Scientist: An isoleucine near the start of the target's chain sits in a cluster of aromatic rings from our 76-residue minibinder. The target is a putative adenylyl cyclase CyaB from Bacteroidota.

Target sequence: MKIKNFEFKAKVGDHEKYENLLLKLNPIDYGTDHQIDTYFNTPKGRLKLREIEGKESKLIDYNRENVQGSKKSDIFLYKHEKDEALKQILSNQMGIKVIVDKKRKIYGIDNVKFHFDTVENLGTFIEVEAIDETEAFTLEELKEQCDFYYDYFSIQKEQVEKLSYSDLLLQNLGVIKQ

Starting binder: NLTEEEIKELKDSRAFEVIEIFIIGNDDGEYSLEDLEDYLEDNGYDDIADEVIEAFKLMYENHLFFPLFSFFLSIQ

How do they meet?

Colleague: Every structure here is computed, and every verdict on binding comes from a predicted score for the interface, with nothing measured. That isoleucine, Ile3, lies on a target strand that pairs with the binder's short strand. The binder's second helix covers target Ile75 and Leu77, and its fifth reaches target Ile131 and Glu133.

Scientist: The starting binder is the current lead. What comes of swapping its isoleucine 24 to glutamate and leucine 64 to isoleucine?

Colleague: The variant is predicted to bind far worse, with no reliable placement on the target. In the lead, Ile24 rests against target Ile75, and the Leu64 backbone hydrogen-bonds to target Glu133. A charge on a greasy patch may be costly, but so may a beta-branched residue in a helix.

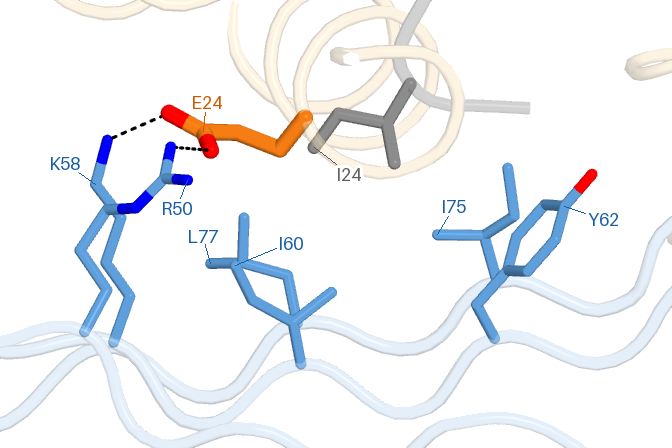
Isoleucine 24 to glutamate, with the old side chain gray, the new one orange, and target residues including Ile75 and Leu77 blue. These views use one predicted model apiece and draw its polar contacts as dashes; the text counts only contacts that most of the models share.

Scientist: What about glycine 29 to leucine, phenylalanine 56 to arginine, phenylalanine 66 to tryptophan and leucine 73 to isoleucine?

Colleague: The predicted effect is strongly negative. Loop residue Gly29 bonds backbone to backbone with target Asn5, Phe56 touches target Ile3, and Phe66 spreads across target Tyr30, Lys113 and Ile131. Leu73 is marginal. Arginine may suit Ile3 poorly, though the new contacts are too uncertain to tell.

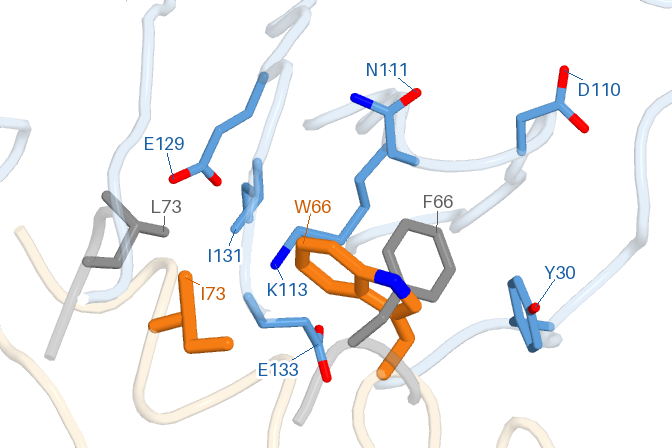
Phenylalanine 66 to tryptophan and leucine 73 to isoleucine, with target Tyr30, Lys113 and Ile131.

Scientist: In the third helix, leucine 33 to tyrosine and tyrosine 39 to glutamine?

Colleague: That pair is far inferior by the score. Leu33 meets target Met1 through packing and a backbone hydrogen bond, while binder Tyr39 lies against target Ser73. No dependable complex emerges, perhaps because one contact is crowded and the other loses its ring.

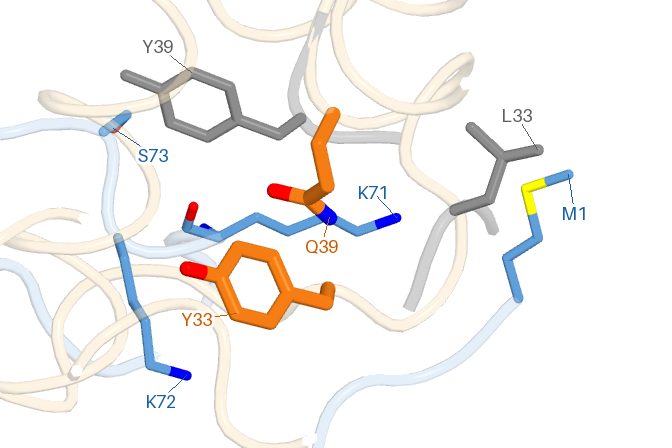
Leucine 33 to tyrosine and tyrosine 39 to glutamine, overlaid on the earlier pose, with target Met1 and Ser73.

Scientist: Suppose a round takes leucine 33 to tryptophan, tyrosine 60 to asparagine, serine 70 to tyrosine and phenylalanine 72 to arginine.

Colleague: It is predicted to be very harmful, and the pose becomes uncertain. Tyr60, in the fourth helix, covers target Met1, Lys2, Ile3 and Glu133, a surface asparagine probably cannot span. Bulk also arrives at Leu33 and the lightly engaged Ser70, and Phe72 gives up its ring beside target Phe8.

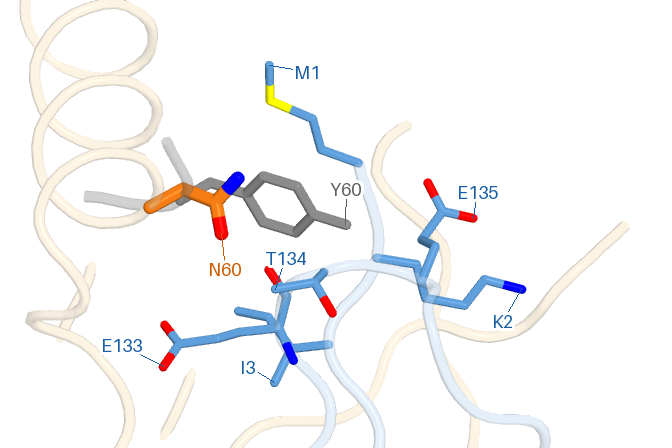
Tyrosine 60 to asparagine, overlaid on the earlier pose, with target Met1, Lys2 and Ile3.

Scientist: And phenylalanine 16 to glutamine, tyrosine 31 to leucine, methionine 59 to glutamate and serine 74 to asparagine?

Colleague: This design is predicted to bind much worse. Tyr31 pairs with the backbone of target Ile3 and leans on it, so losing that ring could loosen the strand. The Ser74 backbone bonds to target Tyr62, while Phe16 and Met59 only graze the target. Their replacements cannot be placed reliably.

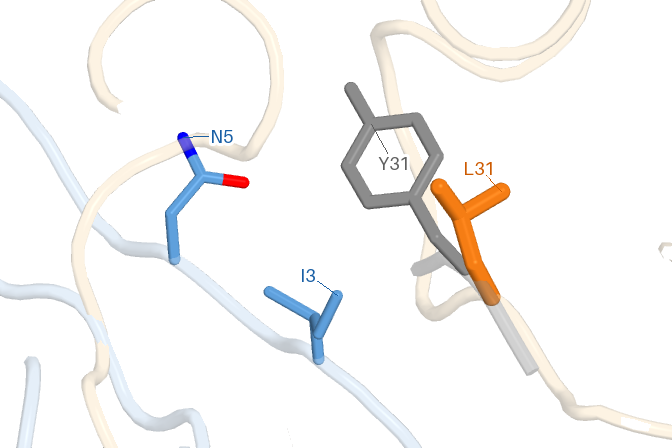
Tyrosine 31 to leucine, overlaid on the earlier pose, with target Ile3 and Asn5.

Scientist: How about aspartate 27 to asparagine, lysine 57 to arginine, phenylalanine 66 to isoleucine and serine 74 to glutamine?

Colleague: By the score it is far inferior, with no trustworthy arrangement. Asparagine cannot keep Asp27's salt bridge to target Arg64, and isoleucine offers less surface than Phe66. Either might matter, as might disturbing Lys57 beside target Met1 or Ser74 beside target Tyr62.

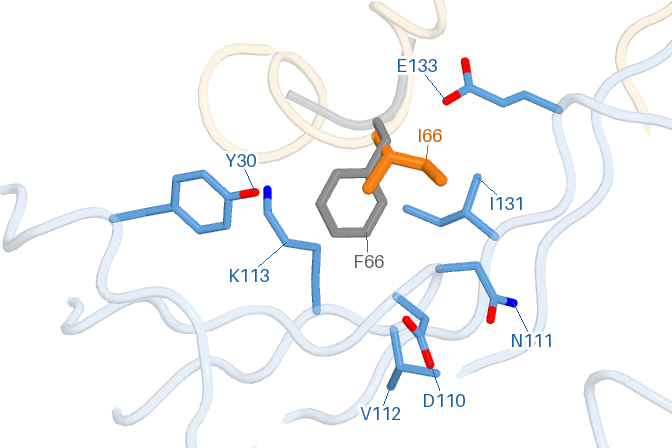
Phenylalanine 66 to isoleucine, with target Tyr30, Lys113 and Ile131.

Scientist: Take glutamate 30 to arginine, leucine 33 to tyrosine, leucine 64 to histidine and glutamine 76 to threonine.

Colleague: The predicted effect is sharply negative. Glu30, on the binder's strand, forms a salt bridge with target Lys2 and touches target Lys4, so arginine plausibly brings repulsion. The other swaps alter residues contacting target Met1, Glu133 and Ser164, and the resulting complex is unresolved.

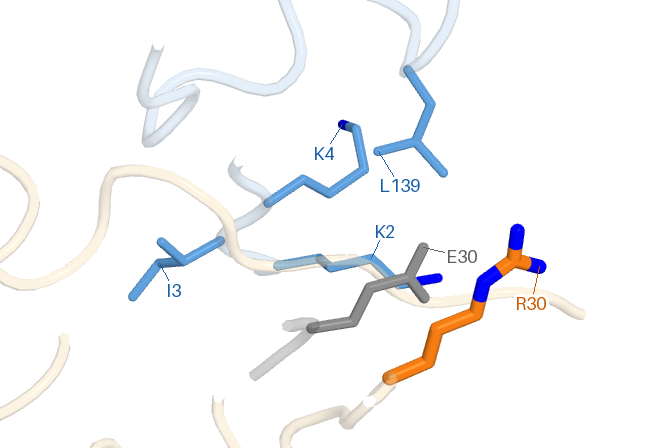
Glutamate 30 to arginine, overlaid on the earlier pose, with target Lys2 and Lys4.

Scientist: What of isoleucine 24 to aspartate, asparagine 26 to aspartate, histidine 63 to glutamate and phenylalanine 66 to glutamate?

Colleague: Together they are predicted to be very harmful, leaving no clear pose. His63 and Phe66 both contact target Glu133, which could repel the new acids. Ile24 also loses its hydrophobic match to target Ile75. Asn26 has no lasting contact to lose.

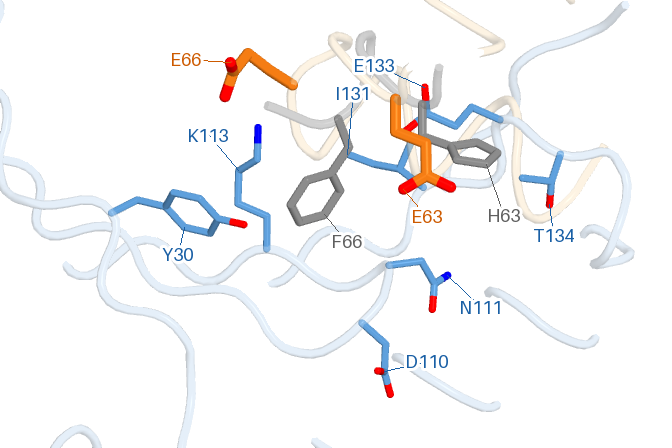
Phenylalanine 66 to glutamate and histidine 63 to glutamate, overlaid on the earlier pose, with target Ile131 and Glu133.

Scientist: Then tyrosine 31 to phenylalanine, tyrosine 60 to valine, phenylalanine 65 to tyrosine and serine 74 to leucine?

Colleague: That variant is predicted to bind far worse. The original rings all touch target Ile3, and Ser74 meets target Tyr62. Valine may leave a gap in the aromatic cluster, but without a credible pose that remains a guess.

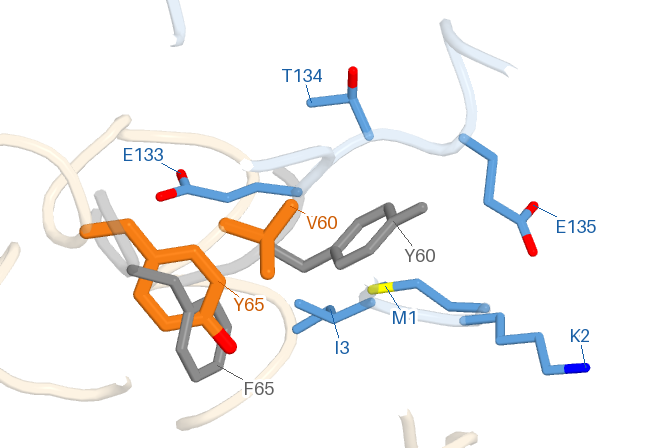
Tyrosine 60 to valine and phenylalanine 65 to tyrosine, with target Ile3 and Glu133.

Scientist: Just phenylalanine 56 to asparagine and glutamine 76 to tyrosine?

Colleague: Far inferior by the score, and the binder's position is in doubt. Phe56 offers target Ile3 a nonpolar face that asparagine lacks, and may also support the binder's own fold. The terminal Gln76 touches target Ser164, so its swap could contribute too.

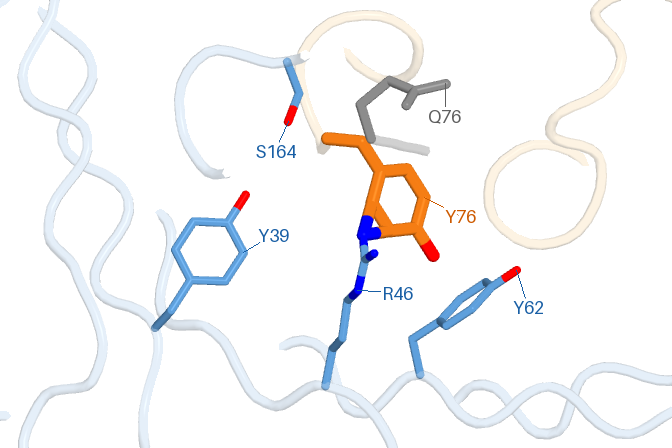
Glutamine 76 to tyrosine, with target Tyr62 and Ser164.

Scientist: Within the fifth helix, phenylalanine 65 to proline and phenylalanine 72 to leucine?

Colleague: A large negative effect is predicted, with no settled complex. Phe65 touches target Ile3 and bonds through its backbone to target Glu133. Proline has neither an aromatic ring nor an amide hydrogen, so both contacts may suffer. Leucine also offers less than Phe72 to target Glu7, Phe8 and Glu127.

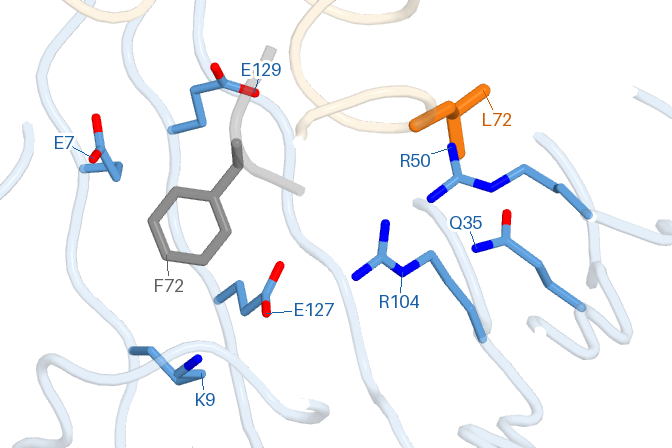
Phenylalanine 72 to leucine, overlaid on the earlier pose, with target Glu7 and Glu127.

Scientist: Consider aspartate 27 to glutamate, tyrosine 39 to lysine, leucine 64 to arginine and phenylalanine 66 to histidine.

Colleague: That round is predicted to be highly harmful. Glutamate keeps the charge facing target Arg64, but the other swaps make residues contacting target Ser73, Glu133 and Ile131 more polar. Lost packing is plausible, although the new geometry is unreliable.

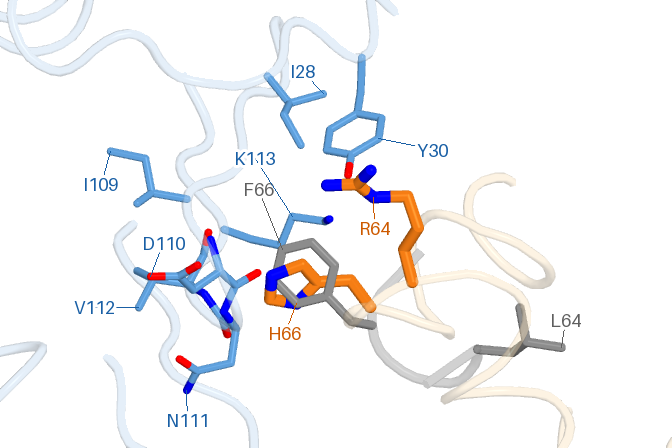
Phenylalanine 66 to histidine and leucine 64 to arginine, with target Tyr30, Asn111 and Lys113.

Scientist: What about glycine 29 to proline and isoleucine 75 to aspartate, both in loops?

Colleague: This design is predicted to bind better and becomes the current lead, carrying both swaps forward. Pro29 keeps the backbone bond to target Asn5 and may stiffen its loop. Binder Ile75 only brushes target Arg64, whereas Asp75 hydrogen-bonds to target Tyr39 in a basic neighborhood that probably suits an acid. Either swap could be responsible.

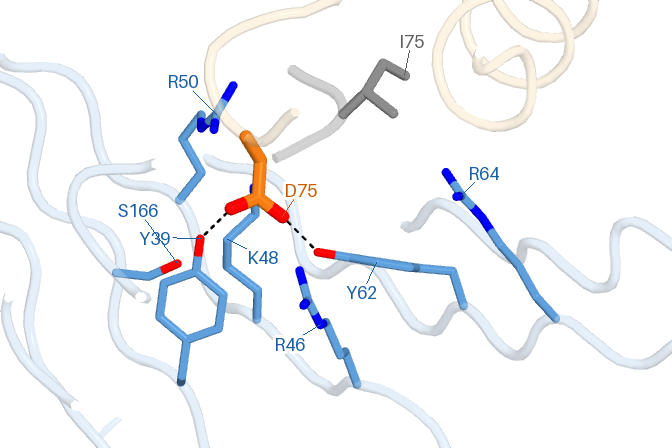
Isoleucine 75 to aspartate, with target Tyr39, Arg46, Lys48 and Arg50.

Scientist: From there, phenylalanine 56 to leucine, leucine 64 to methionine, leucine 68 to glutamate and serine 70 to glycine?

Colleague: The result is far inferior by the score and cannot be positioned with confidence. Phe56 and Leu64 contact target Ile3 and Glu133, respectively, while Leu68 and Ser70 merely skim target Lys113. Losing the ring could weaken packing, and glycine could loosen the fifth helix.

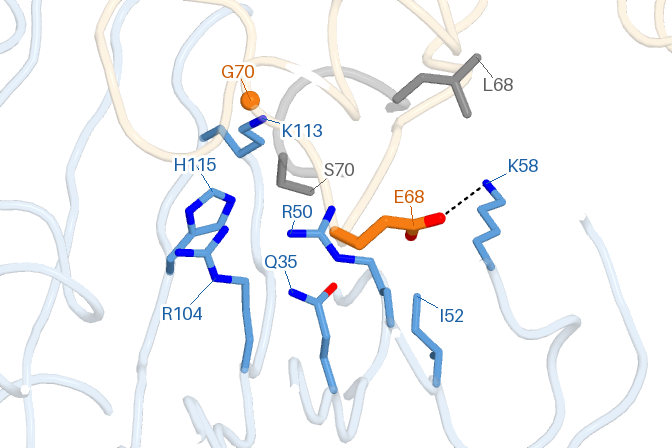
Serine 70 to glycine and leucine 68 to glutamate, with target Arg104, Lys113 and His115.

Scientist: And isoleucine 21 to lysine with aspartate 27 to glutamate?

Colleague: That is predicted to bind much worse. Ile21, in the second helix, lies on target Ile75 and Leu77, and Asp27 pairs with target Arg64. Lysine adds charge and glutamate adds length, but no reliable pose results, and the old contacts alone don't explain so large a drop.

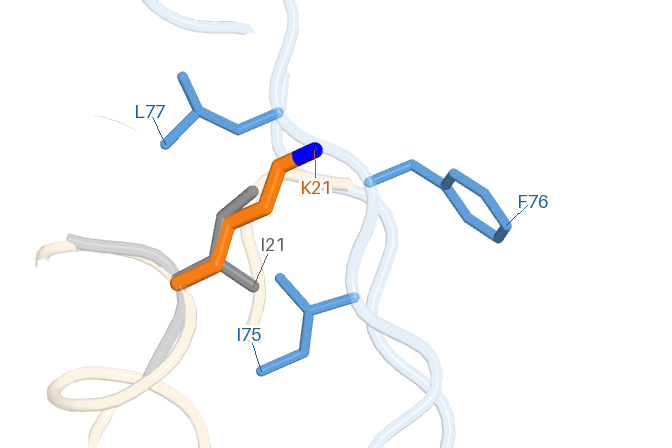
Isoleucine 21 to lysine, overlaid on the earlier pose, with target Ile75 and Leu77.

Scientist: What of isoleucine 21 to lysine with tyrosine 60 to phenylalanine, proline 67 to tyrosine and phenylalanine 71 to aspartate?

Colleague: The predicted effect is positive, and all four enter the current lead. Lys21 still lies on target Ile75 and Leu77, presumably through its hydrocarbon stem, so lysine is tolerable in this setting. Phe60 loses the hydrogen bond to target Lys2 and trades target Glu133 for Thr134 and Glu135. Pro67 grazes target Lys113, while Tyr67 finds no stable partner.

Asp71 retains Phe71's contacts with target Ile52 and Arg50 and adds a salt bridge to target Lys55, despite sitting near the like charge of target Asp33. The whole binder shifts: Ile24 gains target Leu77, Asn43 bonds to the backbone of target Asp74, Phe56 leaves target Ile3, and Phe66 leaves target Tyr30. No single swap can take the credit.

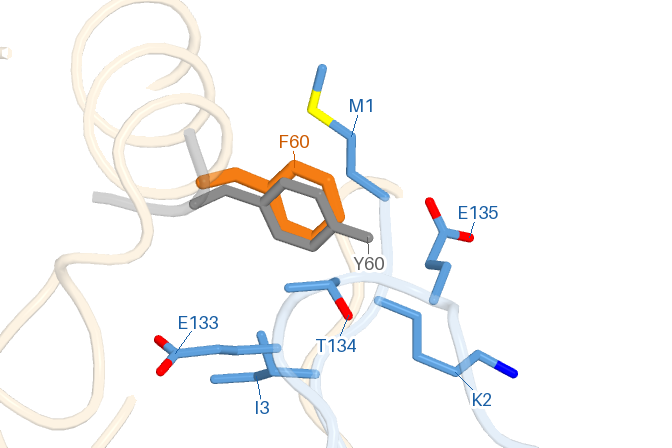
Tyrosine 60 to phenylalanine, with target Met1, Ile3, Thr134 and Glu135.

Scientist: How about asparagine 26 to lysine, aspartate 27 to glutamate, phenylalanine 60 to histidine and phenylalanine 66 to tryptophan?

Colleague: The set is predicted to be helpful and joins the current lead. Glu27 reaches target Arg64, which Asp27 no longer holds. His60 covers less than Phe60 but restores the bond to the backbone of target Lys2. Trp66 keeps target Ile131 and Glu133, adds target Ile3 and Asn5, and hydrogen-bonds to target Glu129, as suits a larger ring bearing a donor.

Lys26 loses Asn26's faint touch on target Lys72, and the binder's tail gives up backbone bonds to target Arg50 and Lys48. Glu27 and Trp66 also appear in variants predicted to bind far worse, so their value may depend on their companions.

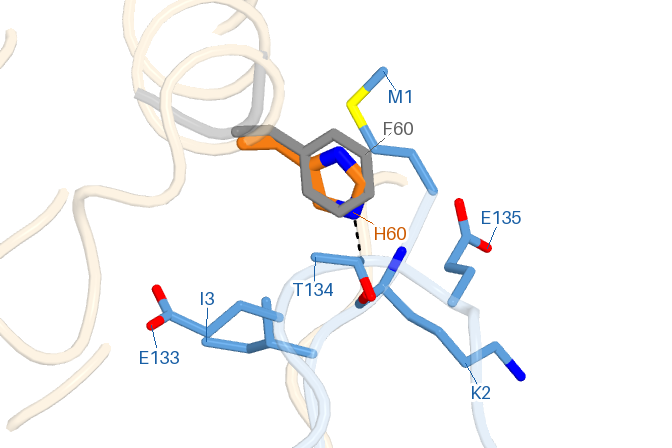
Phenylalanine 60 to histidine, with target Met1, Lys2 and Glu135.

Scientist: Which design is best overall?

Colleague: That one, which is predicted to bind far better than the start and has a confidently modelled interface. It carries Lys21, Lys26, Glu27, Pro29, His60, Trp66, Tyr67, Asp71 and Asp75.

Final sequence: NLTEEEIKELKDSRAFEVIEKFIIGKEDPEYSLEDLEDYLEDNGYDDIADEVIEAFKLMHENHLFWYLFSDFLSDQ

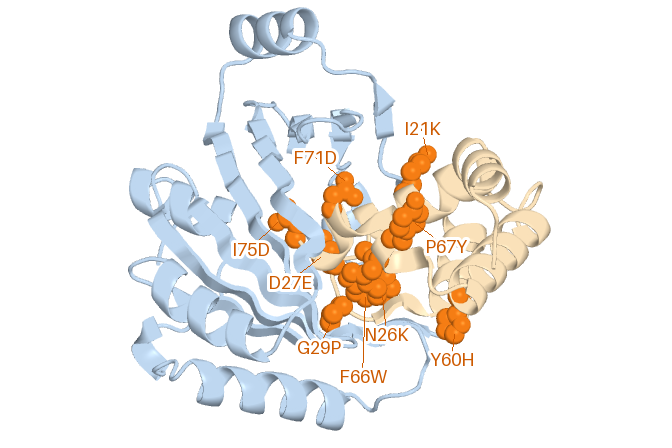
The whole final complex, with the target pale blue, the binder pale orange, and side chains that differ from the start as orange spheres.

Scientist: So what does this target want from a binder?

Colleague: The predictions favor a paired strand and aromatic cover at target Ile3, supplied by binder Tyr31, Phe65 and Trp66, with a ring at position 60 beside target Met1. They favor hydrocarbon against target Ile75 and Leu77, from binder Ile24 and Lys21's stem. Around those patches they favor acids: binder Glu20 for target Lys58 and Lys79, Glu27 for Arg64, Glu30 for Lys2, Asp71 for Lys58, and Asp75 for Arg50 and Lys102.

The cautions are inferences, because every swap comes with others. The predictions disfavor designs with acids at binder positions 24, 63 or 66, a positive charge at 30, bulky rings at 33, or nonaromatic residues at 31, 56, 60, 65 or 72.